Mutating a minibinder against a Mesoaciditogaceae cysteine hydrolase

The target is a cysteine hydrolase from Mesoaciditogaceae, possibly a single domain of the protein.

Target sequence: MVNEMLSLLIVVDMQNDFVTKGGALYFESAERVKPVVKDIVSDRMSKAFDLIFTKDWHKPDDLEFNLFPPHCIEGSYGSELFDDLKAMVNDFAGAKFVFKRRFSAFYGTDFDRILQNLSPKTVEICGVDTNICVMYTVEELRNRDYDVIVYEDGTGSYDDGLHSFAISQMRDVLGCKIKRWR

Starting minibinder sequence: SRPKELVLAALRAFEESGGDPEIMRAILRAPSRSKKLYEAFREILRELEAGGDPQLFELIAAYYESQR

Modelled complex:
Amino acid sequence: MVNEMLSLLIVVDMQNDFVTKGGALYFESAERVKPVVKDIVSDRMSKAFDLIFTKDWHKPDDLEFNLFPPHCIEGSYGSELFDDLKAMVNDFAGAKFVFKRRFSAFYGTDFDRILQNLSPKTVEICGVDTNICVMYTVEELRNRDYDVIVYEDGTGSYDDGLHSFAISQMRDVLGCKIKRWR
Amino acid sequence: SRPKELVLAALRAFEESGGDPEIMRAILRAPSRSKKLYEAFREILRELEAGGDPQLFELIAAYYESQR
Repeated sequence: MVNEMLSLLIVVDMQNDFVTKGGALYFESAERVKPVVKDIVSDRMSKAFDLIFTKDWHKPDDLEFNLFPPHCIEGSYGSELFDDLKAMVNDFAGAKFVFKRRFSAFYGTDFDRILQNLSPKTVEICGVDTNICVMYTVEELRNRDYDVIVYEDGTGSYDDGLHSFAISQMRDVLGCKIKRWR
Repeated sequence: SRPKELVLAALRAFEESGGDPEIMRAILRAPSRSKKLYEAFREILRELEAGGDPQLFELIAAYYESQR
């Protein structure tokens, strides 16, 4: 029997600037991802799972903005989880937040320490973008030998080809299990 | 600790009931709103999984399976 009760769910960067119309890096396929992420989060909350939400979190003068438009500025609406998700998790005691300034949730954050303390049997992941923050975070999870499940219909990217490529890399090179929630 | 004692007592009531799902739903509501109770519940689950109480662990697992 799968030891589901000791799994951790990671939700990557489900923030307004990425997934809400009008966001600086919004992409249309995010509209198909948001309902799936809500379903996953709702289920794991009802079971008192550990949940970690990563949030892109930049100062206005971040050097990353030489490569990308300004986005997820600390304290801005763009940096908040999309409205339905924010409302859903607002009072959940099992929610932890990792504020990151780069692509991997590990770089310059407490994420590694949090994972070591939680000692999850399996790490589940969803969020955006599949080929960027999701894939780079998964790579570092796999470097640490965590078993990883990626919910492919709970991930998305601005480019469907890059999404598919990232899924195949996580499956075939990084050794993740790829599942669909729905 | 007191949060851990409270959660374990609630889980013993669940066990005594033969795994009544309404009792587990009530147990899960308190941890959702209290960080101390949440952490106690997760700590107990880890201890049960490590062989602390196989019968209680299996009843909890059956509840989670039933909620799929």

All structures and outcomes here come from computational prediction, and none has been measured in an experiment.

The first design carries E49R, in the binder's third helix, and ranks about level with the starting sequence. E49 packs against target L6 and forms a salt bridge with target K121. Arginine keeps the packing but cannot pair with a lysine, and it hydrogen bonds to the backbone of target S119 instead. Since reversing the charge makes so little difference, the salt bridge seems dispensable, or at least replaceable. The starting design remains the current lead.

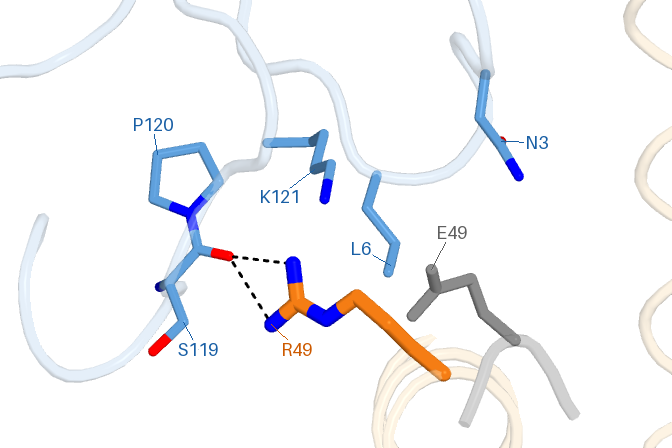
Binder mutation E49R near target L6, S119 and K121, with the old side chain in gray, the new one in orange and target residues in blue. In every panel, a dashed line is a polar contact in that particular model; a bond that most other predictions lack is treated as absent in the text.

R33K, in the binder's second helix, is computed to be favorable. Both arginine and lysine only graze target D91 and A93, and the positive charge is the same in each. The contacts do not explain the gain. K33 is carried forward in the new lead.

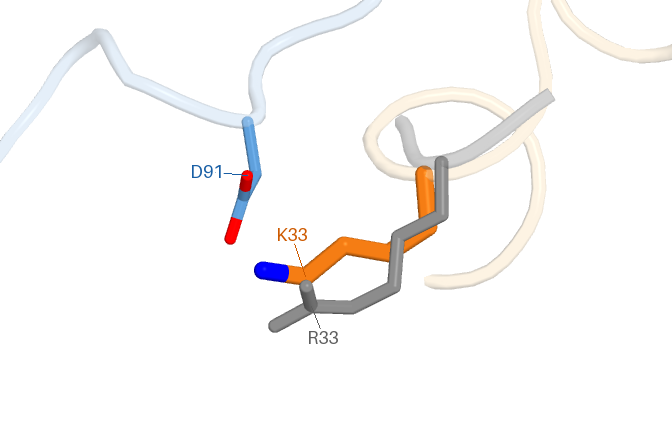
Binder mutation R33K beside target D91.

With R42G, in the third helix, the modelled interaction gets much weaker. In the current lead, R42 forms a salt bridge with target D50 and hydrogen bonds to the backbone of target M5 and A48, tying together two separate stretches of the target chain. Glycine has no side chain to do this and also tends to destabilize helices. The variant cannot be placed on the target with confidence, and R42 stays.

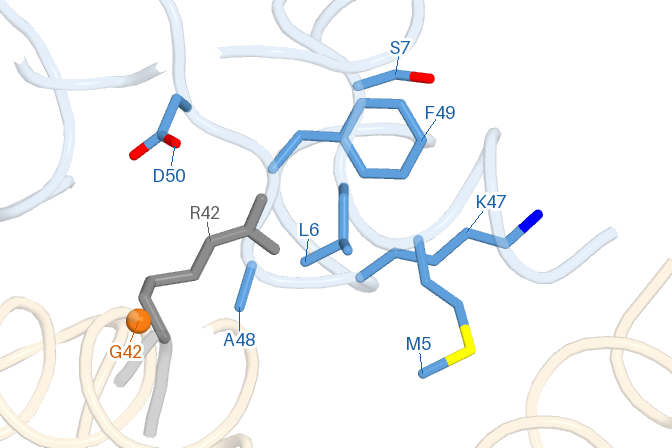
Binder mutation R42G, with target M5, A48, D50 and their neighbors.

The next design puts isoleucine at the same position, R42I, and ranks far worse than the current lead. Again no reliable bound arrangement emerges. Isoleucine offers hydrophobic bulk, but its side chain has no charge for target D50 and no hydrogen bond donors for the target backbone. Taken with glycine, this suggests that the site needs arginine's polar end and that simply occupying it is not enough. The mutation is dropped.

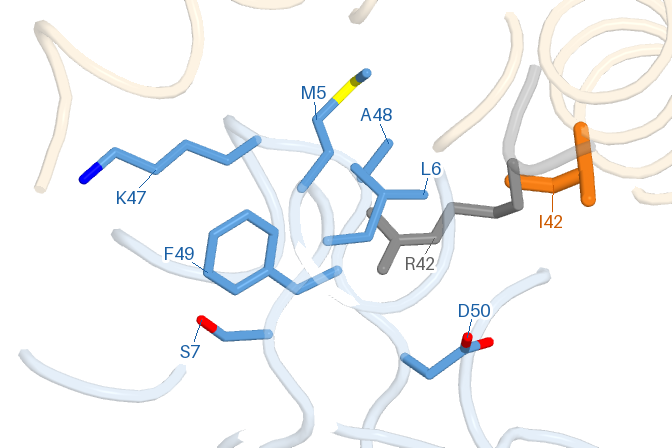
Binder mutation R42I, with target M5, A48, D50 and their neighbors.

Y38H, one helical turn from binder R42, is expected to enhance affinity greatly. The tyrosine lies against target A48, F49, D50, A93 and G94, hydrogen bonding to the backbone of F49 and D50 and to the D50 side chain. The smaller histidine keeps the packing on A48, A93 and G94 and the bond to the D50 side chain, and gives up the rest. Meanwhile binder R42 gains a hydrogen bond to the backbone of target S7. One reading is that a compact ring lets the neighboring arginine settle more fully into its site, which outweighs the lost contacts. This design becomes the current lead.

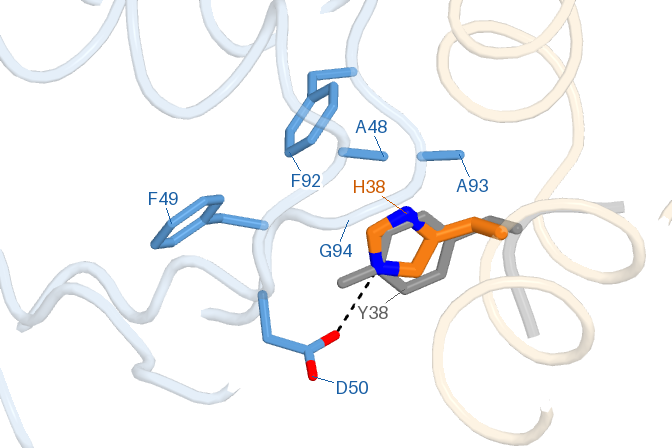
Binder mutation Y38H among target A48, F49, D50, A93 and G94.

Shortening the acid at binder position 49, E49D, leaves the ranking essentially unchanged. In the model of the current lead, E49 packs on target L6 but is not paired with target K121. Aspartate keeps the packing and makes that salt bridge, with no evident benefit, perhaps because ion pairs at the edge of an interface compete with water. E49 is retained.

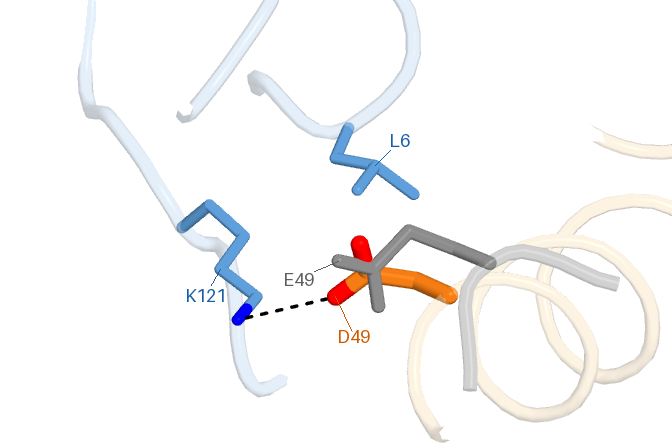
Binder mutation E49D next to target L6 and K121.

The conservative mutation R42K is expected to reduce affinity. Lysine still hydrogen bonds to the backbone of target M5 and A48, but the bond to target S7 and the salt bridge with target D50 disappear. Binder Y64 also loses its packing on target F49. Arginine's broad guanidinium group can serve several acceptors at once, which lysine's single amine probably cannot match. The penalty is milder than with glycine or isoleucine, consistent with lysine doing part of the job. The lead keeps R42.

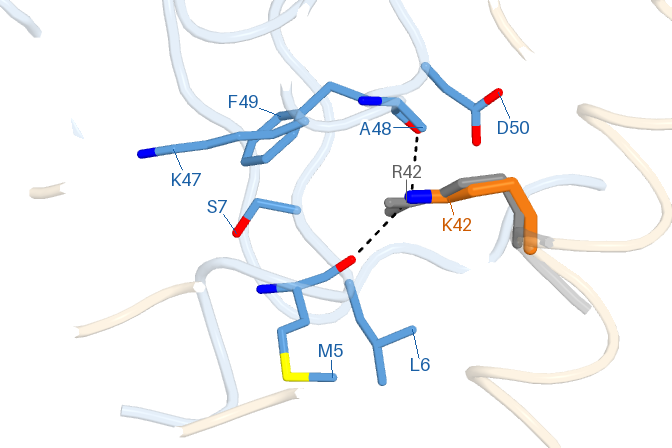
Binder mutation R42K, with target M5, S7, A48 and D50.

R46M, a turn further along the third helix, is computed to be strongly unfavorable. R46 makes only glancing contact with target L6 and L118 in the current lead, yet the methionine variant yields no dependable model of the complex. Those light contacts do not account for so large a loss. The arginine's charge or hydrogen bonding may matter in a way this structure does not show, and it is left in place.

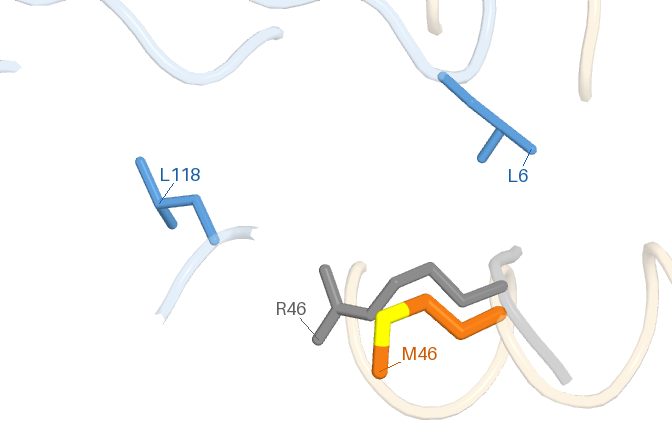
Binder mutation R46M near target L6 and L118, with the variant laid onto the earlier design's pose.

The modelled interaction gets stronger with P31V, in the binder's second helix. Proline and valine alike hardly reach target A48 and A93, and the visible changes are at binder H38. It gains hydrogen bonds to the backbone of target A48 and F49, and it packs against target D50 in place of hydrogen bonding to it. Removing a proline frees a backbone amide and relaxes the local geometry, so the benefit may be indirect, through a better seating of the histidine. V31 joins K33 and H38 in the current lead.

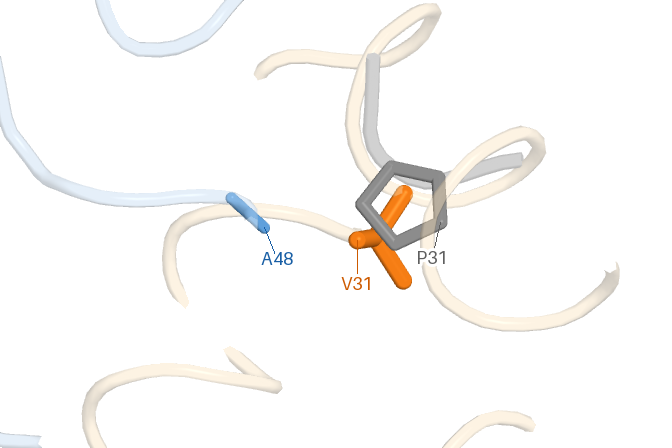
Binder mutation P31V beside target A48.

H38R ranks far worse than this lead. Arginine keeps the hydrogen bonds to the backbone of target A48 and F49 and adds a salt bridge with target D50, but it no longer packs on A48. Binder F41 also loses its packing on A48, and binder R42 loses its bonds to the backbone of target M5 and S7. New contacts from binder L45 and E49 to target M1 and V2 do not make up for this. A second long cation beside D50 plausibly crowds R42 and competes with it. The histidine stays.

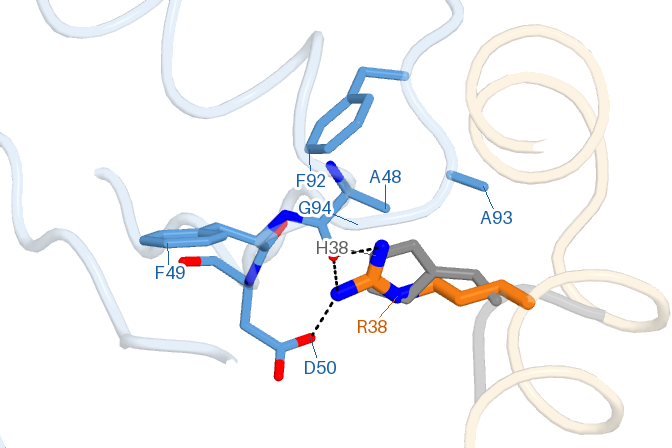
Binder mutation H38R among target A48, F49, D50, A93 and G94.

In the binder's fourth helix, E65I is computed to be neutral. Glutamate scarcely touches target M1, whereas isoleucine packs against it, and binder F57 picks up contact with target L6. The very end of a chain is often mobile, which may be why hydrophobic contact with M1 earns nothing. The current lead is unchanged.

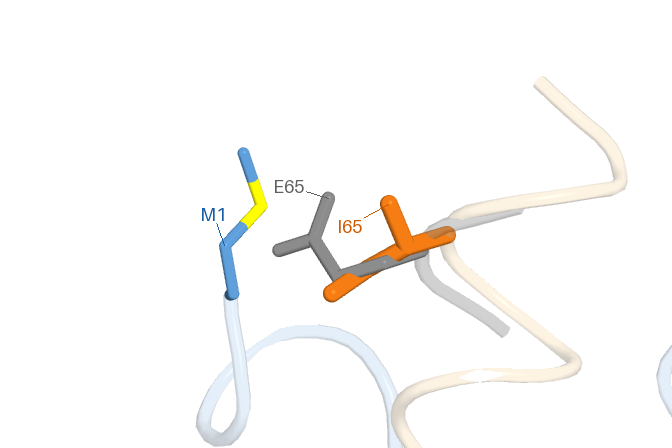
Binder mutation E65I beside target M1.

L45F, in the third helix, is expected to hurt substantially. Leucine only brushes target M5 and L6, and phenylalanine packs on both. However, binder I60 loses its packing on M5, while binder H38 loses its bond to the backbone of target A48 and exchanges packing on target D50 for a hydrogen bond. The ring appears too large for this spot, making its own contacts by disturbing those of other residues. L45 is kept.

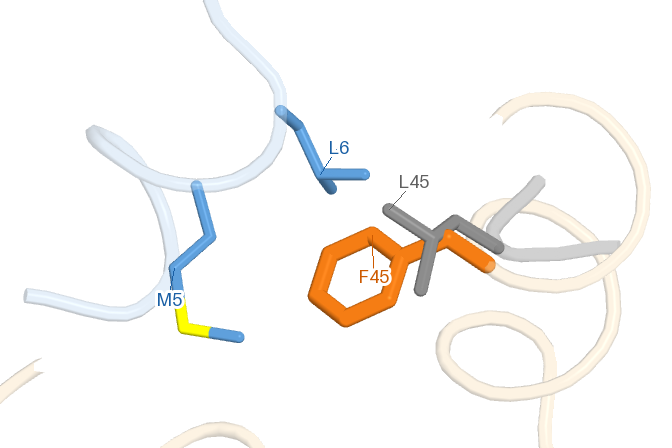
Binder mutation L45F against target M5 and L6.

A large aromatic at binder position 49, E49W, is expected neither to help nor to hurt. In the current lead, E49 both packs on target L6 and pairs with target K121. Tryptophan preserves the packing and loses the salt bridge. The position seems to have room for bulk and little preference about charge, and the mutation is not adopted.

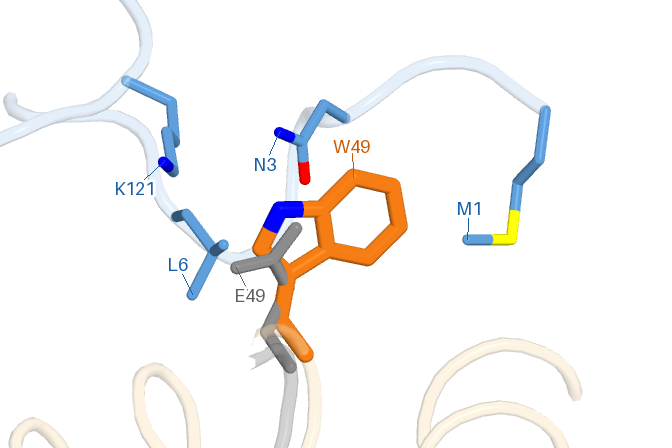
Binder mutation E49W near target M1, L6 and K121.

Restoring the original tyrosine, H38Y, makes the modelled interaction weaker. Tyrosine keeps the histidine's contacts and adds hydrogen bonds to the backbone and side chain of target D50. Binder K35 also gains bonds to the backbone of target A93 and A95, and binder E39 pairs with target K96. Against that, binder R42 loses its bond to the backbone of target S7, and binder R46 loses one that it makes in the current lead to the backbone of target L118. The R42 bond to S7 is absent with either tyrosine or arginine at position 38, supporting the idea that histidine helps by accommodating its neighbor. H38 remains.

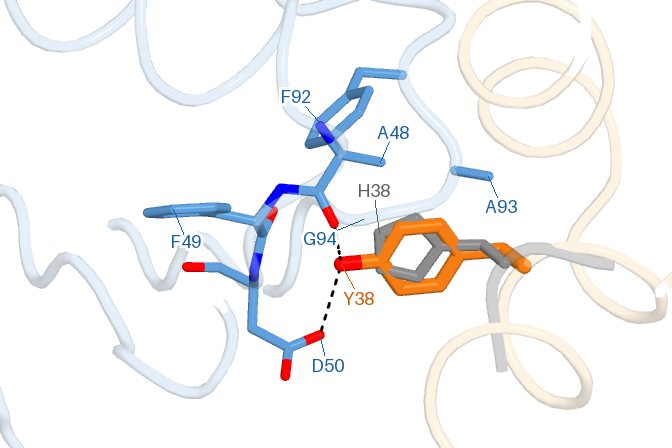
Binder mutation H38Y among target A48, F49, D50, A93 and G94.

E49D, now made in the lead that contains V31, again ranks about the same. Aspartate reproduces both the packing on target L6 and the salt bridge with target K121, so side chain length seems to matter little here. The current lead keeps its glutamate.

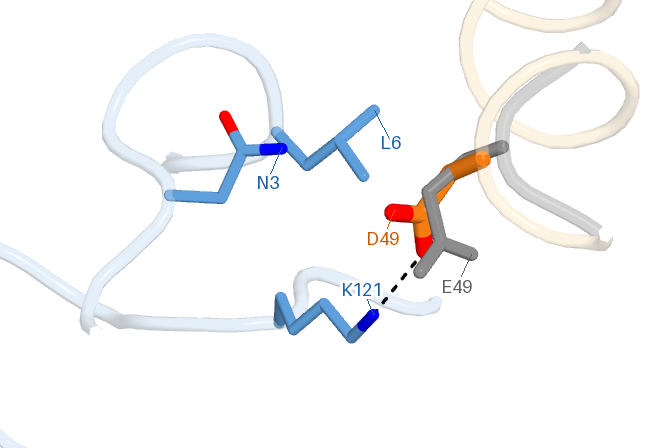
Binder mutation E49D near target N3, L6 and K121.

The best design overall carries P31V, R33K and Y38H. It ranks far better than the starting design, and its interface is predicted with confidence.

Final minibinder sequence: SRPKELVLAALRAFEESGGDPEIMRAILRAVSKSKKLHEAFREILRELEAGGDPQLFELIAAYYESQR

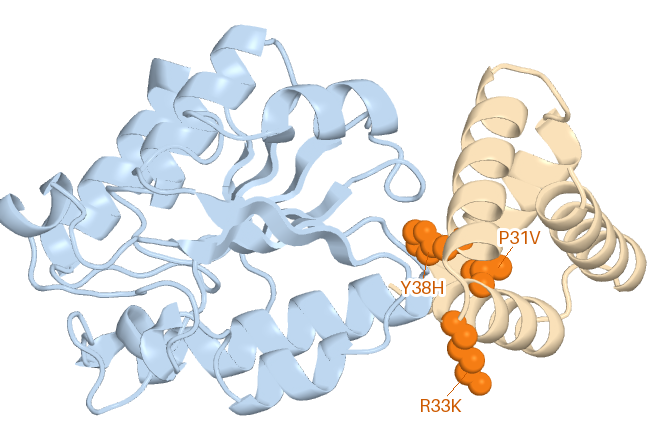
The final complex, with the target in pale blue, the binder in pale orange and the side chains that differ from the start as orange spheres.

For this target, the predictions favor a polar core that engages exposed backbone at target M5, S7, A48 and F49, along with the acid of target D50. Binder position 42 needs arginine, with lysine ranking worse and glycine or isoleucine far worse. Position 38 does best with histidine, a compact ring that packs on target A48, D50, A93 and G94 while apparently leaving room for R42. Arginine is also favored over methionine at binder position 46, where it bonds to the backbone of target L118 in the final model.

Around this core, binder F57, I60, A61 and Y64 gather on target M5, binder F41 rests on target A48, binder L28 and Y64 meet target K47, and binder S32 makes a backbone hydrogen bond with target A93. These largely hydrophobic contacts are part of the model but were not tested by mutation. Valine at binder position 31 and lysine at 33 are preferred despite minimal contact, while positions 49 and 65 tolerate every replacement tried. The predictions argue against stripping the charge from R42 or R46, placing a larger side chain at 38, or putting phenylalanine at 45. Added contacts at 38 and 45 are computed to be a poor trade when they cost neighboring residues their own.